Substitutions in a minibinder against a Tateyamaria DUF309 protein

The target was a DUF309 domain-containing protein from Tateyamaria, with this sequence: MSDFRNPPHAYVPGQTIRHPEGLFDPLKVGIHNAMTEDEMQSSLAWRAGIRFRDDGFYWECHEVLEALWLATPDGALRNYVQAVIQLANAQLKSRMDRPKAVRRLCMIVQSLLDECEGRTMILGQNVERLRAEACALQDLHQNKQ

The starting design was an 88-residue minibinder: GAERAAREKELRALVLRVYRREKRKARRAGIVDDPPRAHSDAQLRFLYRAAMRAAAAEGMTDLSEADRREIRMAIMLELPDVLDEPLD

Predicted starting complex, target first:
Amino acid sequence: MSDFRNPPHAYVPGQTIRHPEGLFDPLKVGIHNAMTEDEMQSSLAWRAGIRFRDDGFYWECHEVLEALWLATPDGALRNYVQAVIQLANAQLKSRMDRPKAVRRLCMIVQSLLDECEGRTMILGQNVERLRAEACALQDLHQNKQ
Amino acid sequence: GAERAAREKELRALVLRVYRREKRKARRAGIVDDPPRAHSDAQLRFLYRAAMRAAAAEGMTDLSEADRREIRMAIMLELPDVLDEPLD
Repeated sequence: MSDFRNPPHAYVPGQTIRHPEGLFDPLKVGIHNAMTEDEMQSSLAWRAGIRFRDDGFYWECHEVLEALWLATPDGALRNYVQAVIQLANAQLKSRMDRPKAVRRLCMIVQSLLDECEGRTMILGQNVERLRAEACALQDLHQNKQ
Repeated sequence: GAERAAREKELRALVLRVYRREKRKARRAGIVDDPPRAHSDAQLRFLYRAAMRAAAAEGMTDLSEADRREIRMAIMLELPDVLDEPLD
């Protein structure tokens, strides 16, 4: 049995229907503030959040990863989880045609990645690849109002 | 339903009122933040606590976990649209 499935549709505020309350709660089970990086990387929340963002479910990525982010102590792991959330937020704002918000959120992502203790890999992800995604998205919206 | 949608709108409006109030205070104190600092973890925590205090002051005493999630979501998603709005 697959650990989880994509949501039935992407929620885009103002464009699609909001998901029912509690739909993503099963993905948040087992999260606590003493998880090792390996435990975080293997968690349902992390794996689902990454897949959701890869598959265009940006609001849902934010919803699921927020639980992990809130539980994560201050440091590079917390900053990286927030960076993924904020890139998903930027991608959501791009879909909503909000280029000022996209640019601001991409700047926030880059600033968070500067606070990841110079690591090249975090939670199984290449940090500079995420930075390149944020920069590319920012550039696509650079001259838009 | 309709009751939940109205509640979420109320909570988003609360967040925007709190943000504008705190931005006016900061401007009067001569503090100007750029977007990365305006969304630092410290600023997000500060705005969440300010929103919780404002909710209590307005008589919103039965905040569910869903309500608290909506407040946190609004802080991250709504403010990037309004960060450089002029204050009167």

The site was mostly helical. The target offered aromatic side chains at W59, H62 and W69, a nonpolar patch around A101, L105 and I108, and charged residues including R18, E63, R78 and R104. The binder met it mainly with helix 4. All structures and outcomes here were computed, and none was confirmed by experiment.

The first trial made two substitutions in binder helix 4, L to A at position 77 and P to L at position 80. L77 had packed against target N89 and L92, and P80 against A101 and L105, with backbone hydrogen bonds to K93 and R104, respectively. According to the model, the pair likely weakened binding greatly, and the starting sequence remained the working design. A77 kept only N89, while L80 retained its packing but lost the hydrogen bond. A smaller side chain at 77 or the loss of proline's rigidity could have been responsible.

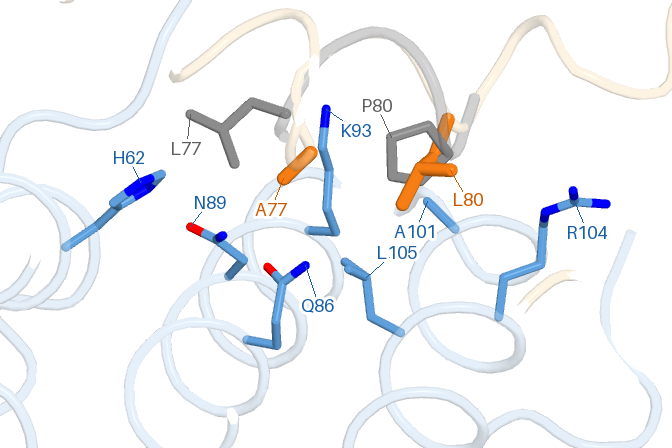
L to A at position 77 and P to L at position 80, with old side chains in gray, new ones in orange, and target residues including N89, K93, A101 and L105 in blue. The close-ups each come from a single predicted structure, whose polar contacts are dashed; the discussion ignores those that don't recur across predictions.

Trial 2 combined D to E at position 41, in helix 3, with L to M at position 83, in helix 4. D41 had formed a salt bridge with target R78 near the like-charged D74, and L83 had rested on R104. This binder was predicted to outperform the working design, and both substitutions were carried forward. E41 kept the bridge, added packing on target W69 and R78, and hydrogen-bonded to W69 and Q82, while M83 stayed on R104. Glutamate's longer reach plausibly helped, although neither substitution was tested alone.

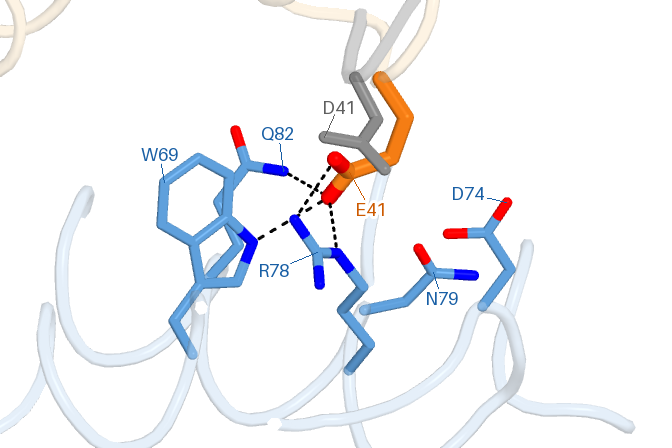
D to E at position 41, with target W69, D74, R78 and Q82.

Trial 3 changed D to Q at position 84, where the helix 4 aspartate had paired with target R104. The variant was modelled as a worse binder than the working design and was dropped. Q84 lay against target K100 and made no salt bridge. A neutral amide was probably a poor replacement for an acid beside these basic residues.

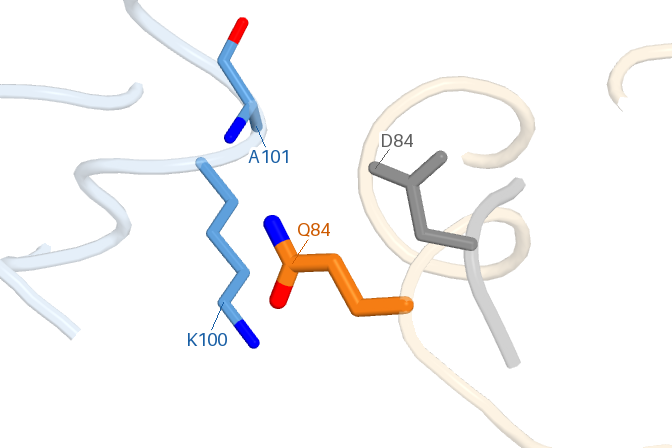
D to Q at position 84, with the old binder laid onto the new pose beside target K100 and A101.

Trial 4 paired P to K at position 35, in helix 2, with E to R at position 70, in helix 4. P35 had packed on target R104, and E70 had bridged to R18. The model suggested that binding diminished, so neither was kept. K35 found no steady partner, while R70 turned to target W59 and formed a salt bridge with E63. Both substitutions put positive charge where the binder had faced an arginine, and either may have been costly.

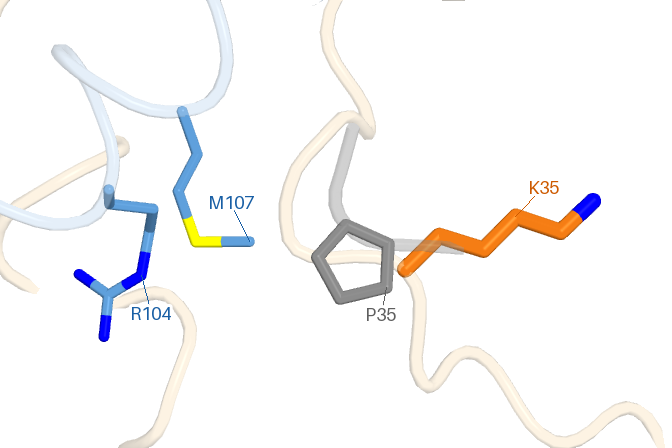
P to K at position 35, with target R104 and M107.

Trial 5 substituted E to Y at position 8, a helix 1 residue that had made a salt bridge with target R18. The resulting binder was predicted to roughly match the working design, which stayed unchanged. Y8 packed against R18 and hydrogen-bonded to target E21, perhaps making up for the lost charge pair.

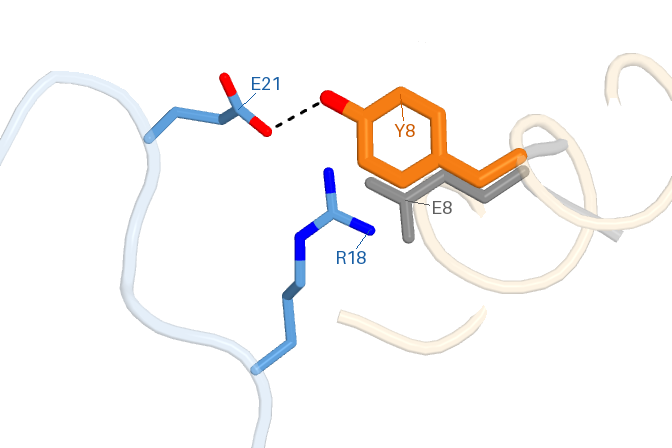
E to Y at position 8, with target R18 and E21.

Trial 6 changed M to N at position 76, in helix 4. The methionine had nestled among target H62, W69, Q82 and Q86. The variant was computed to be a far worse binder and was discarded. N76 still touched H62 and hydrogen-bonded to Q86, but no longer reached W69 or Q82. A short polar side chain probably left this pocket underfilled, and the hydrogen bond did not appear to compensate.

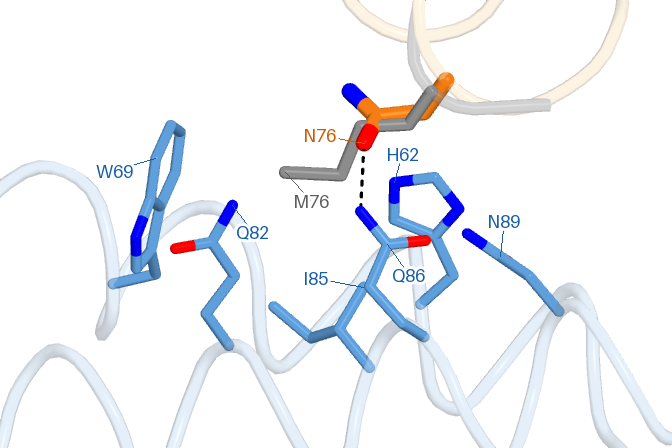
M to N at position 76, with target H62, W69, Q82 and Q86.

Trial 7 made the substitution L to V at position 44, where the helix 3 leucine had leaned on target W69. By the model's account, this likely had no real effect on binding, and leucine was retained. V44 also reached W69, suggesting that a smaller nonpolar group sufficed.

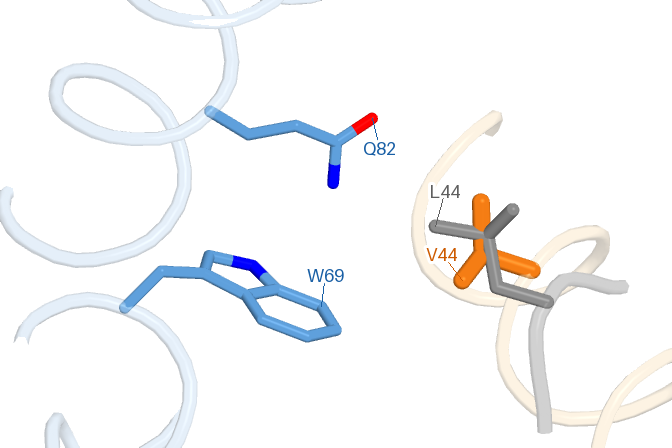
L to V at position 44, with target W69 and Q82.

Trial 8 joined I to G at position 31, in a loop, with M to A at position 73, in helix 4. I31 had made no lasting target contact, whereas M73 had packed against target W59 and H62. This binder was predicted to fall far short of the working design and was set aside. Neither new residue held a target contact. Uncovering the aromatic surface was the more direct explanation, but glycine might also have loosened the binder's loop.

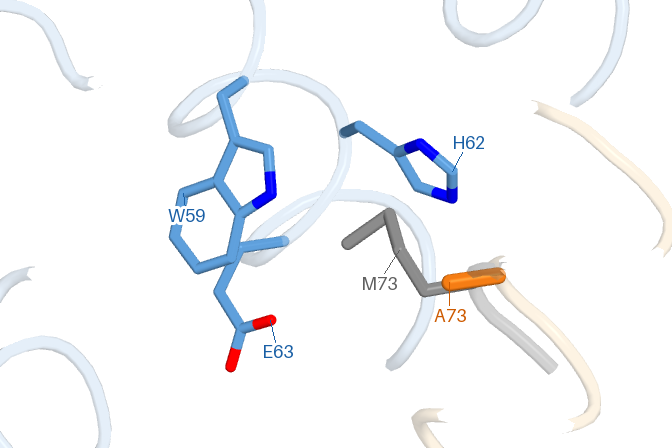
M to A at position 73, with target W59, H62 and E63.

Trial 9 changed P to S at position 35, the proline resting on target R104. The variant was modelled as about as good a binder as the working design and was not adopted. S35 only grazed R104, so this packing seemed dispensable. That cast some suspicion on R70 in trial 4, although serine could not test the effect of lysine's charge.

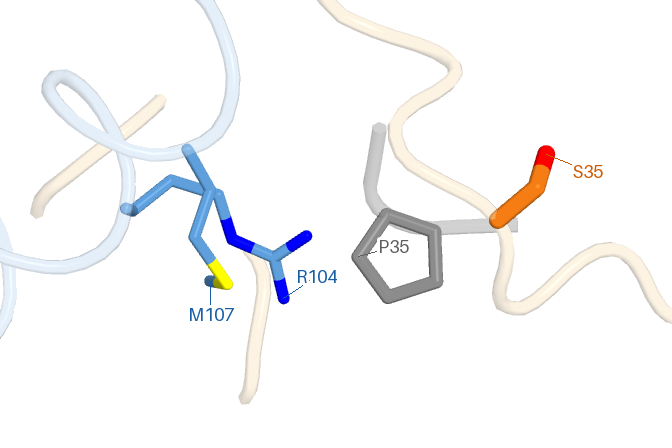
P to S at position 35, with target R104 and M107.

Trial 10 introduced M to L at position 76, in the pocket lined by target H62, W69, Q82 and Q86. The model indicated that binding was essentially unaffected, and methionine stayed. L76 kept these contacts except Q82. Leucine and asparagine have similar shapes, so their different outcomes suggested that nonpolar character mattered here.

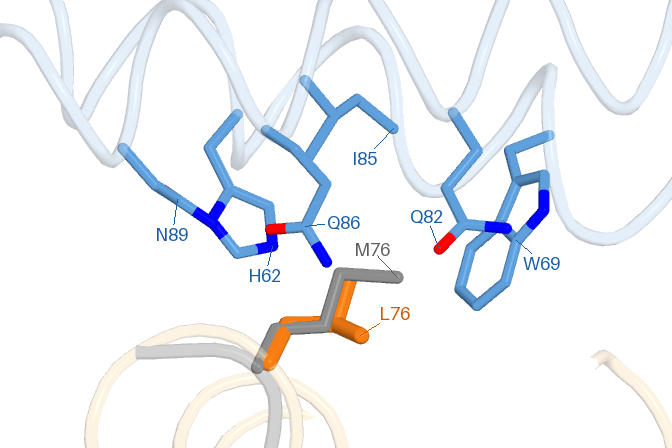
M to L at position 76, with target H62, W69, Q82 and Q86.

Trial 11 combined M to I at position 76 with M to W at position 83. The former methionine had occupied the pocket by target H62 and W69, and the latter had lain on R104. The binder carrying both was predicted to underperform the working design by a wide margin and was dropped. I76 touched H62 and W69 but lost Q82 and Q86, while W83 remained on R104. Isoleucine's branching near the backbone may have fitted poorly, or tryptophan may have been too bulky.

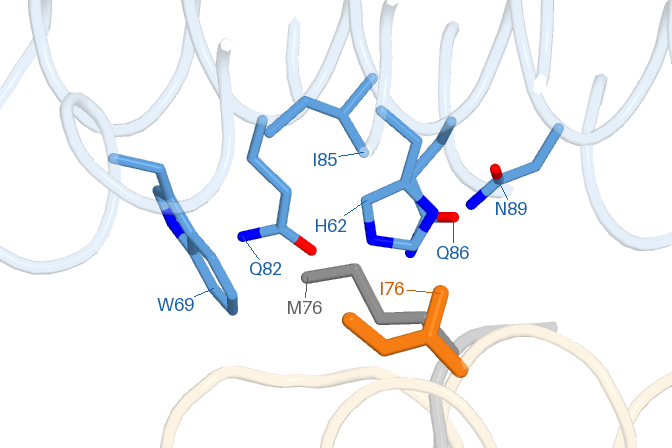
M to I at position 76, with target H62, W69, Q82 and Q86.

Trial 12 changed E to D at position 70, where glutamate had bridged to target R18. The variant was computed to be a better binder and became the working design. D70 kept the bridge, and binder G1 gained backbone hydrogen bonds with target R18 and H19, though binder E41 lost some contacts. The shorter acid may have let that target loop settle against the binder's N terminus.

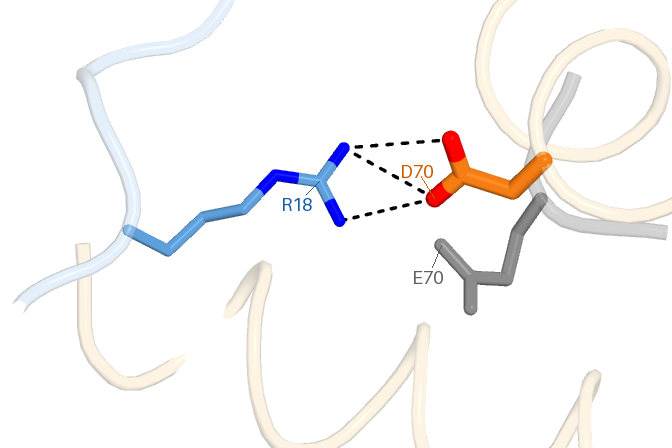
E to D at position 70, with target R18.

Trial 13 substituted Y to L at position 19, a helix 1 residue with no steady target contact. According to the model, binding likely strengthened, and the substitution was carried forward. L19 also stayed clear of the target. Elsewhere, binder D33 gained a salt bridge with target R104, and binder P35 and P36 packed on M107 and S111, while G1 and H39 gave up hydrogen bonds. A shift in the binder's internal packing was possible, but the contacts did not settle the cause.

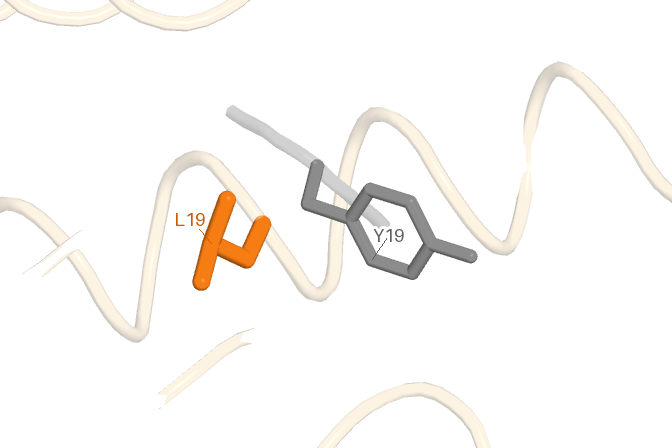
Y to L at position 19, with no target residue close enough to be drawn.

Trial 14 changed P to K at position 80, where proline had sat on target A101 and L105. This binder was predicted to underperform the working design and was not kept. K80 retained both partners and extended to target R104 and I108, while binder P35 and H39 lost contacts with R104. Despite its reach, lysine probably suited a nonpolar patch beside an arginine poorly. Since the leucine variant in trial 1 had also fared badly, proline's compact shape may have mattered too.

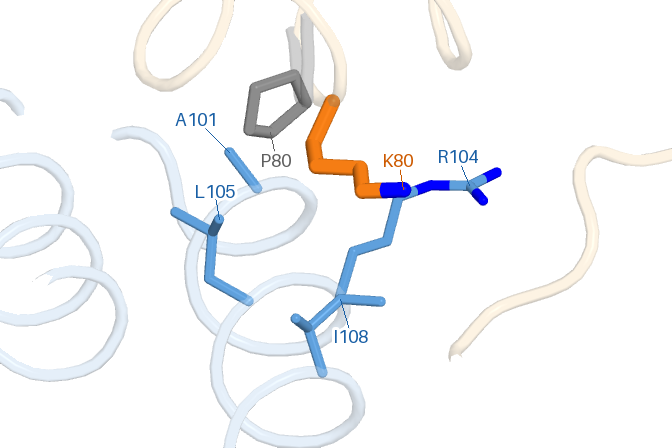
P to K at position 80, with target A101, R104, L105 and I108.

Trial 15 made the substitution P to L at position 36, in helix 2, where proline had touched target S111. The variant was modelled as an equally good binder, or nearly so, and proline stayed. L36 met the same serine, so the extra bulk apparently found nothing more to grip.

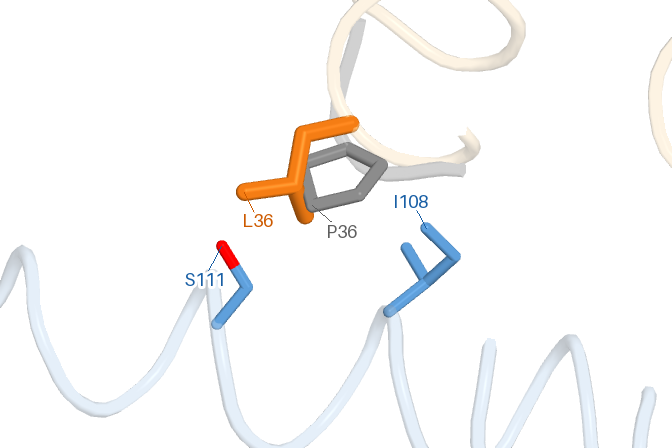
P to L at position 36, with target I108 and S111.

Trial 16 changed E to Q at position 78, a helix 4 residue that had only brushed target K93. The model suggested little effect on binding, and the working design stood. Q78 had no consistent partner, and binder R45 lost its bridge to target D74. The charge at position 78 seemed to contribute little.

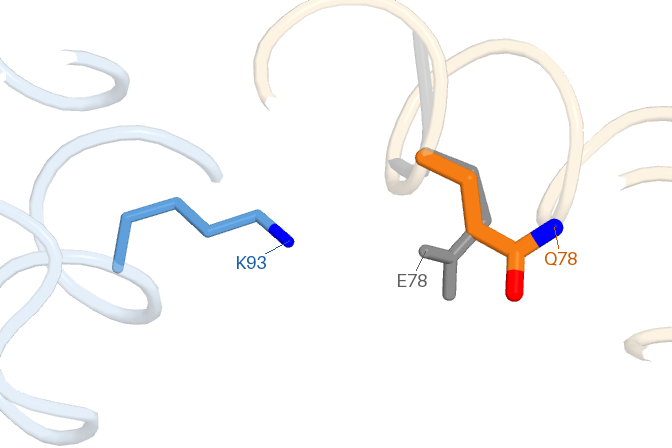
E to Q at position 78, with target K93.

Trial 17 substituted L to F at position 77, where leucine had packed on target N89 and made a backbone hydrogen bond to K93. This binder was predicted to perform much like the working design and was not adopted. F77 kept those contacts and added packing on target P13, L92, K93 and M96. There appeared to be room for a ring, but the contacts did not explain why filling it brought no advantage.

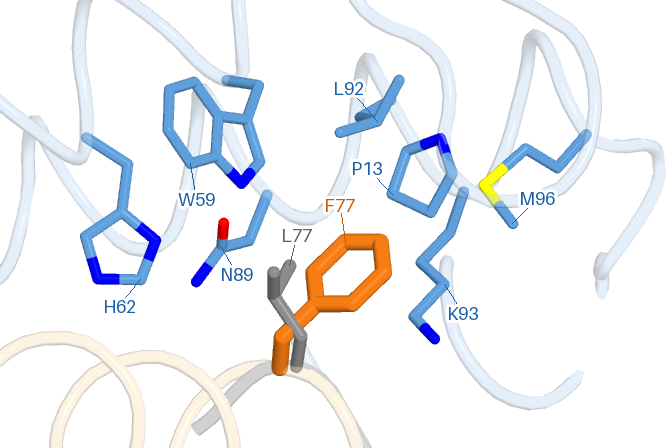
L to F at position 77, with target P13, N89, L92, K93 and M96.

The best design overall came from trial 13 and was predicted to bind far better than the start, with a confidently modelled interface. It carried Y to L at position 19, D to E at position 41, E to D at position 70 and L to M at position 83: GAERAAREKELRALVLRVLRREKRKARRAGIVDDPPRAHSEAQLRFLYRAAMRAAAAEGMTDLSEADRRDIRMAIMLELPDVMDEPLD

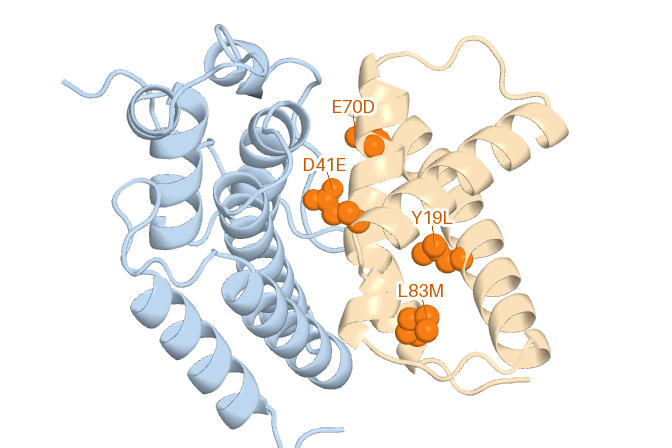
The final complex, with the target in pale blue, the binder in pale orange and side chains that differ from the start as orange spheres.

The predictions favored a nonpolar face on binder helix 4. Position 76 called for methionine or leucine against target H62 and W69, and position 80 favored proline over A101 and L105. Methionine at 73, covering target W59 and H62, and leucine or phenylalanine at 77, by N89, also looked important, though alanine was tried at each only alongside another substitution.

Around this face, the predictions favored acids opposite the target's arginines: binder D70 for R18, D84 for R104 and, less certainly, E41 for R78. Leucine was preferred to tyrosine at 19, away from the interface, while binder positions 8, 35, 36, 44 and 78 each tolerated a replacement. The predictions argued against a short polar residue at 76, lysine at 80 and a neutral amide at 84. Paired substitutions also gave reason for caution with positive charge at 35 or 70, isoleucine at 76 and tryptophan at 83.